Interviewer: What is the target?

Designer: It is chorismate mutase from Zooshikella, possibly just one domain of it. The binder is a 63-residue minibinder.

Interviewer: Here is the target sequence: MSEMEEICNVINQRLLLVLDVALYKIHNNQPIEDIQQEKRILVHSKYVAYKRGVNEETLANFFNMLMVAAKLVQYRYFAQNLIHQHMVDSQQVKDLNGNVRPELNKLGQKLICLIQQKLEKSGPFTETEWNQFIQMISNDCLFDSEKRYLFESLKQIRLSE

And here is the starting binder: NEIERAEEEFEFLYDEYIEKLANGEDDDDGDDGYFSISELEDMLYYIAERYLGPDYFEERKRR

Here is the predicted structure of the unmutated complex.
Amino acid sequence: MSEMEEICNVINQRLLLVLDVALYKIHNNQPIEDIQQEKRILVHSKYVAYKRGVNEETLANFFNMLMVAAKLVQYRYFAQNLIHQHMVDSQQVKDLNGNVRPELNKLGQKLICLIQQKLEKSGPFTETEWNQFIQMISNDCLFDSEKRYLFESLKQIRLSE
Amino acid sequence: NEIERAEEEFEFLYDEYIEKLANGEDDDDGDDGYFSISELEDMLYYIAERYLGPDYFEERKRR
């Protein structure tokens, strides 16, 4: 419906896929943090922002905060897995590099496009959009204060001059 | 400074780009969750055009 609703929906879709990332890493005994992948994502986000007329540094900062949020979700999911000691069903584990990460990349590009459109139509995100953001970002693994940090980075995004 | 950061980002991606070529990877390998050779090229041209000079990537390949 609105640009804000679409943006929140894409953020939610990415956060749901992060659970698939965590499941894969639990199953394959891989560490949560992948610094090289984070560097690639940040340069790619700047490249896409540049092509779309969005200020590269403000968009990259937002993607950095998205990756911080994603790591928090993964760490908390790992902790839940340890507490409950549930066996991971290997048939539920999606291929990280062949399936999950390509989908995250597509959603990331869609997110930048939607942000561009919102900035062009309505201008920067402001505090008036916080109530909608916090209501729509329903992830249980993030505290409201952490969602606030993500929203603050969203407010900083600007079009290129 | 911004140019030094751009040089670091370029060399980081360039190392991966050269590794993929040396291993015989093609653009279809991008579906494995890492950026494809074409995506790496796009990002390298972007860094060059934006910060380092439009010929920077092609000149680097010749070294």

Where is the site?

Designer: It is mostly helical, centred on the target's stretch from Gln36 to Glu56, with a loop around Asn97 and the helix after it. The binder meets it with two helices and their connecting loop. Every structure here, and every gain, loss or lack of change, is a computational estimate rather than a measurement.

Interviewer: The starting design is our baseline. What does the substitution F35W do?

Designer: The binder's loop residue Phe35 rests against the target's Arg40 and His44. Tryptophan is predicted to weaken binding. It keeps both partners, so the contacts don't explain the loss, though its bulk may fit poorly.

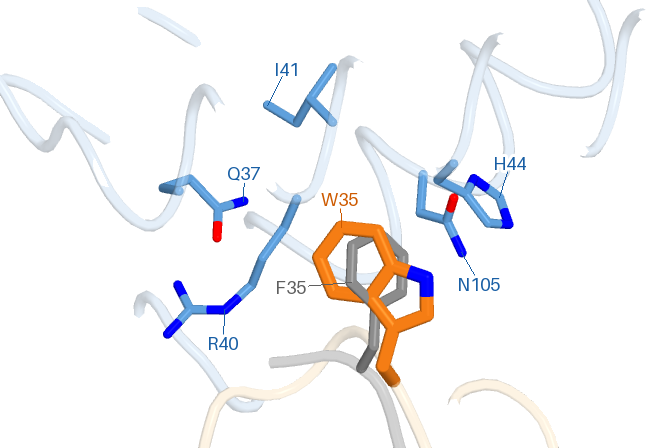
F35W near the target's Arg40 and His44, with the old side chain gray, the new one orange and target residues blue. Only one of the repeated predictions is pictured each time, with dashes for its possible hydrogen bonds; a bond that most other predictions lack is treated as absent in the text.

Interviewer: And F12Y, in the binder's first helix?

Designer: Phe12 lies against the target's Gln36, Lys39 and Arg40. The modelled interface deteriorates. Tyrosine only grazes those residues and Val43, suggesting that its hydroxyl disturbs a close fit.

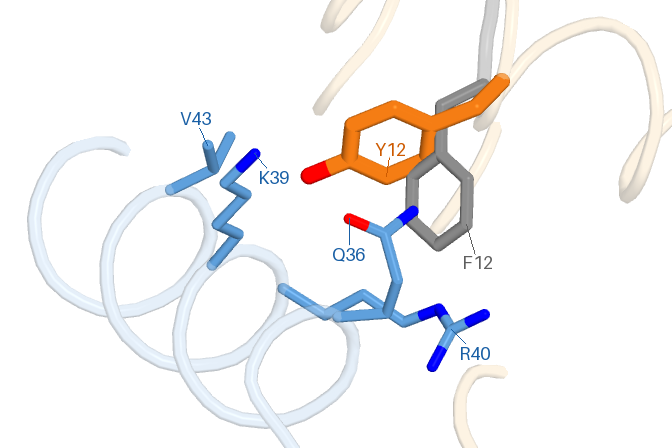
F12Y with the target's Gln36, Lys39, Arg40 and Val43, the old binder overlaid on the new pose.

Interviewer: What about R50Y, in the second helix?

Designer: The binder's Arg50 leans on the target's Tyr50 and forms a salt bridge with its Glu56. This variant is far less likely to bind, by the model. It has no reliable placement, perhaps because tyrosine cannot supply the positive charge.

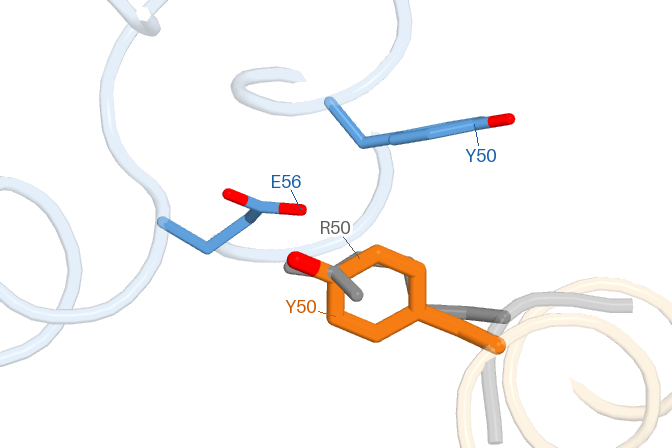
R50Y beside the target's Tyr50 and Glu56.

Interviewer: How does E9L fare?

Designer: Glu9, in the first helix, touches the target's Val43 and pairs with its Lys46. Leucine is predicted to impair binding severely. The binding arrangement becomes uncertain, and the lost charge pair is a likely cause.

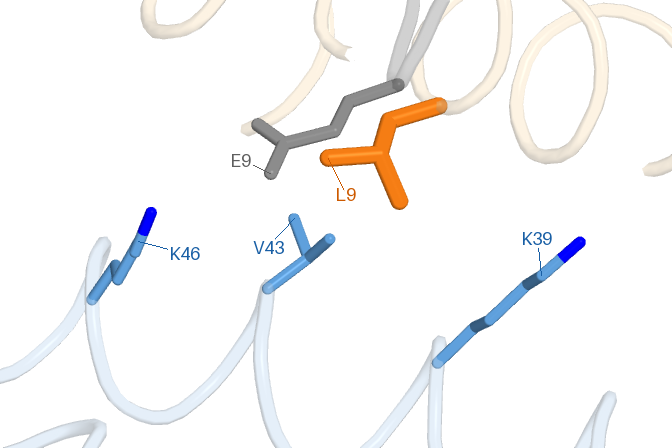
E9L with the target's Lys39, Val43 and Lys46.

Interviewer: What happens with Y51T?

Designer: Tyr51, in the second helix, only brushes the target's Glu56 and Glu57. The modelled interface deteriorates sharply, leaving no dependable pose. Such faint contacts don't explain that, but threonine, branched near the backbone, may suit the helix poorly.

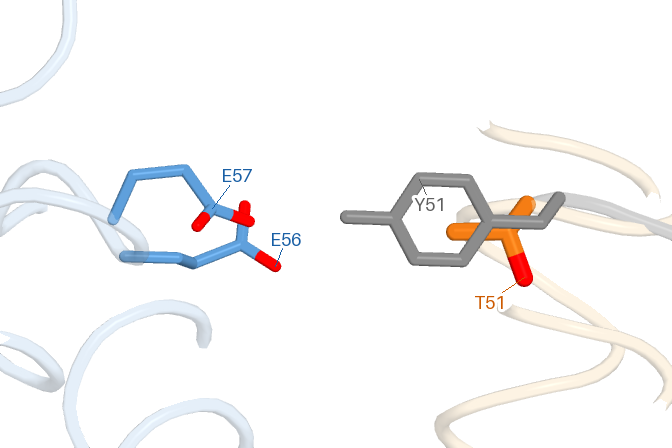
Y51T overlaid on the earlier pose, near the target's Glu56 and Glu57.

Interviewer: And E39V?

Designer: The binder's Glu39, also in that helix, barely reaches the target's Asn105. Valine is predicted to weaken binding greatly, and the complex is no longer modelled with confidence. The starting contact says little about why, though these surroundings may need a polar side chain.

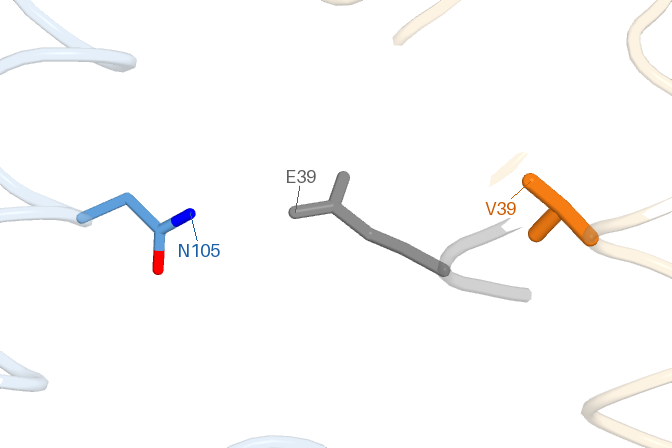
E39V overlaid on the earlier pose, near the target's Asn105.

Interviewer: Back at position 9, what does E9R do?

Designer: It replaces the glutamate that meets the target's Val43 and Lys46. The design is much less likely to bind, by the model, and finds no convincing pose. Arginine could repel Lys46, but since neutral leucine also suffers, the missing negative charge is the simpler explanation.

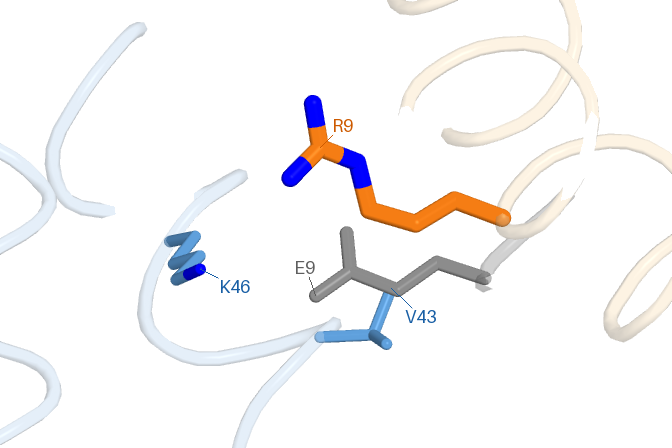
E9R beside the target's Val43 and Lys46.

Interviewer: What about R50M?

Designer: The baseline arginine contacts the target's Tyr50 and Glu56. Methionine is predicted to impair binding heavily. It still lies against Tyr50 but makes no salt bridge, which suggests that packing alone is insufficient here.

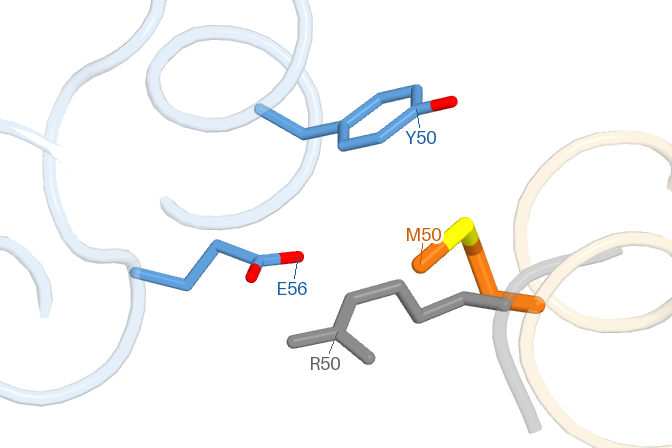
R50M with the target's Tyr50 and Glu56.

Interviewer: How does the E16I trial go?

Designer: Glu16, in the first helix, both packs against the target's Arg40 and pairs with its charge. The modelled interface deteriorates. Isoleucine hardly touches Arg40, so it seems to give up the salt bridge without offering useful packing in return.

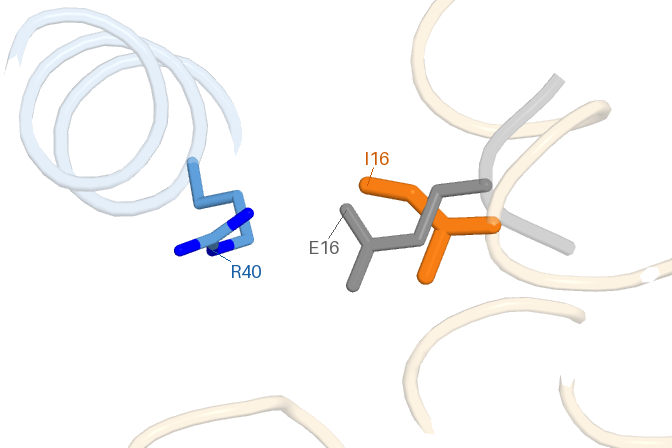
E16I beside the target's Arg40.

Interviewer: And M43H?

Designer: The binder's Met43, in the second helix, nestles against the target's Val43, His44 and Tyr47. Histidine is predicted to weaken binding. It loses His44, and the pose shifts, with the binder's loop making new hydrogen bonds to the target's Asn97, Asn105 and Lys106. A rigid, polar ring probably fills this spot less well than flexible methionine.

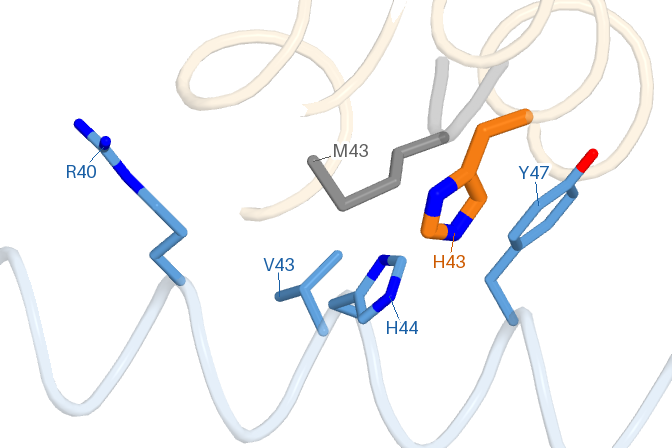
M43H among the target's Arg40, Val43, His44 and Tyr47.

Interviewer: What does F35S do?

Designer: It removes the ring resting on the target's Arg40 and His44. Predicted binding is essentially unchanged, and the baseline stays. Serine scarcely touches Arg40, but the binder's Glu39 gains a hydrogen bond to His44, which may compensate.

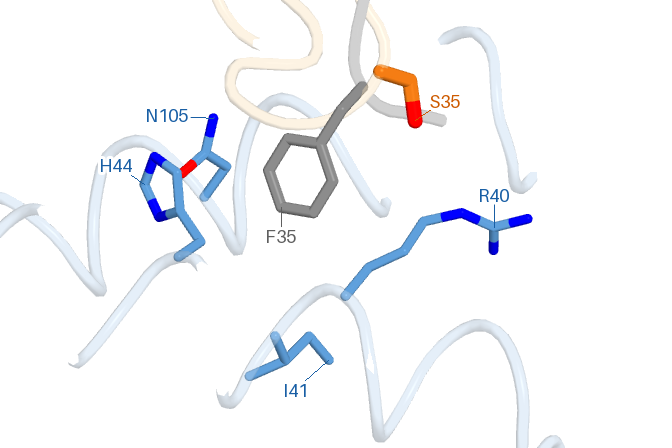
F35S with the target's Arg40, Ile41, His44 and Asn105.

Interviewer: What about G33R, in the loop?

Designer: Gly33 uses its backbone to hydrogen-bond with the target's Gln37 and the backbone of its Asn97. With arginine, the design is far less likely to bind, by the model. No trustworthy pose emerges. The loop may need glycine's backbone freedom, or lack room for a large side chain.

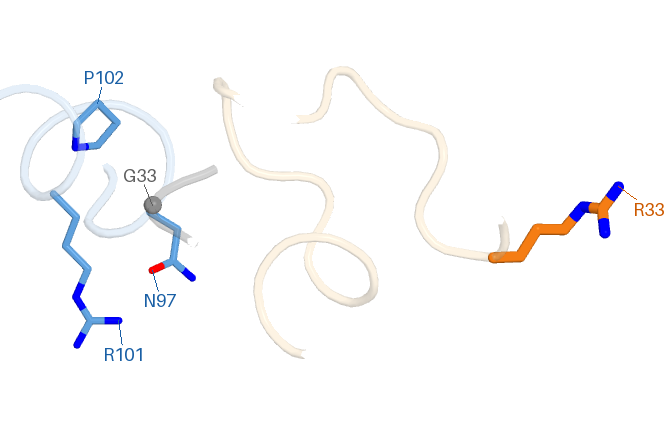
G33R overlaid on the earlier pose, near the target's Asn97, Arg101 and Pro102.

Interviewer: And E16K?

Designer: This reverses the charge of the glutamate paired with the target's Arg40. It is predicted to weaken binding drastically. The binder's placement becomes uncertain, plausibly because two positive side chains would face each other.

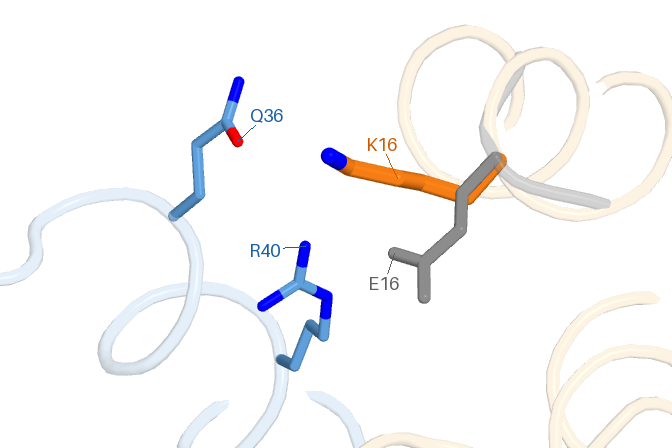
E16K overlaid on the earlier pose, near the target's Gln36 and Arg40.

Interviewer: How does D42Y fare?

Designer: Asp42, in the second helix, sits against the target's Tyr47. The modelled interface deteriorates badly, with no reliable arrangement left. The larger ring may crowd Tyr47, or the acid itself may matter.

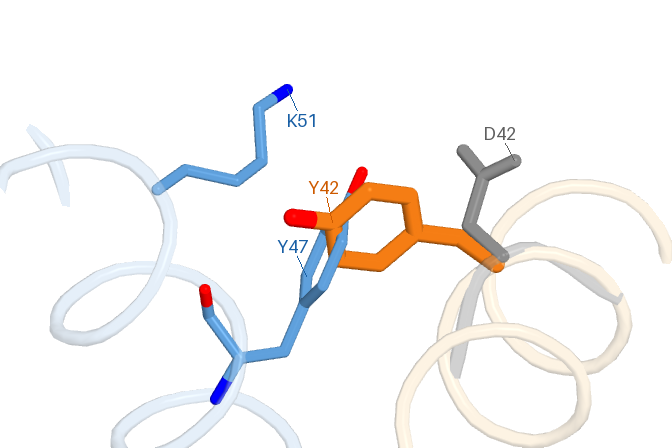
D42Y overlaid on the earlier pose, near the target's Tyr47 and Lys51.

Interviewer: What happens with D32N?

Designer: The binder's loop residue Asp32 makes a backbone-to-backbone hydrogen bond with the target's Asn97. Asparagine is predicted to improve binding, and this becomes the baseline. Asn32 has no consistent target contact, while the binder's Tyr34 gains packing against the target's Gln37. The benefit may be indirect, with one less negative charge letting this very acidic loop settle differently.

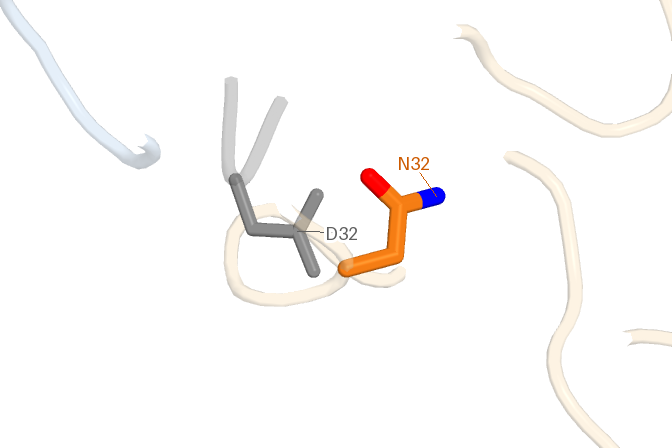
D32N, with the old binder overlaid on the new pose and no target residue near enough to draw.

Interviewer: And E16Y, on that baseline?

Designer: It replaces the glutamate that packs and pairs with the target's Arg40. This is predicted to strengthen binding, and it is kept. Tyr16 lies against Arg40 without a salt bridge. The binder's Leu13 now also touches Arg40, its Gly33 regains the backbone bond to Asn97, and its Tyr34 moves from Gln37 to Ile41. An aromatic face can interact favorably with arginine's charged group, which may be what isoleucine and lysine lack.

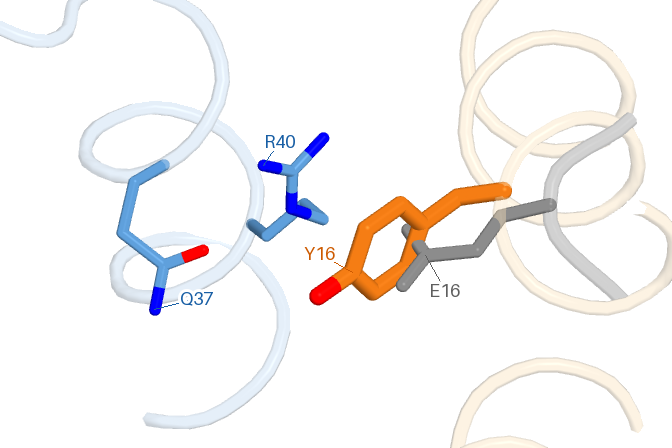
E16Y with the target's Gln37 and Arg40.

Interviewer: Which design is best overall?

Designer: The one carrying D32N and E16Y: NEIERAEEEFEFLYDYYIEKLANGEDDDDGDNGYFSISELEDMLYYIAERYLGPDYFEERKRR

It is far more likely to bind than the start, by the model, and its interface is predicted with confidence.

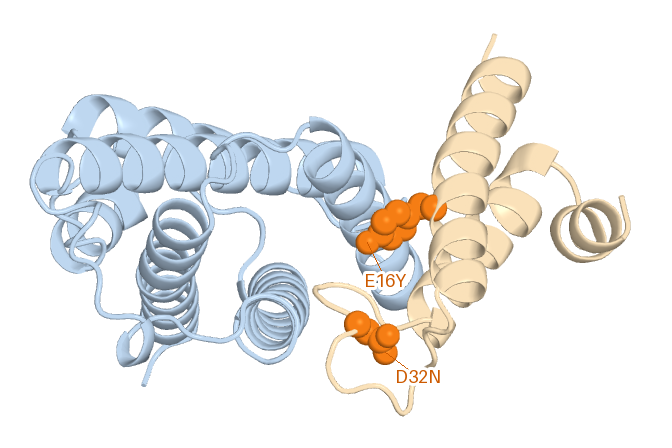
The final complex, target pale blue and binder pale orange, with the D32N and E16Y side chains as orange spheres.

Interviewer: So what does this target want from a binder?

Designer: The predictions favor two charge pairs: binder Glu9 with target Lys46, and binder Arg50 with target Glu56. Around the target's Arg40, they favor phenylalanine at binder position 12 and tyrosine at 16. Flexible, nonpolar Met43 suits the target's Val43, His44 and Tyr47.

In the final model, the binder's Glu39 hydrogen-bonds to the target's His44, Asn105 and Gln109, and its Asp42 to Tyr47, so both are best left polar. The binder's Tyr34 and Tyr46 also pack broadly, though neither is varied here. Its loop does best with glycine at 33 and neutral asparagine at 32, while 35 tolerates serine.

The predictions argue against breaking either charge pair, placing lysine opposite the target's Arg40, or adding bulk at binder positions 12, 33, 35 and 42. They also warn against assuming that a lightly contacting residue, such as the binder's Tyr51, is free to change.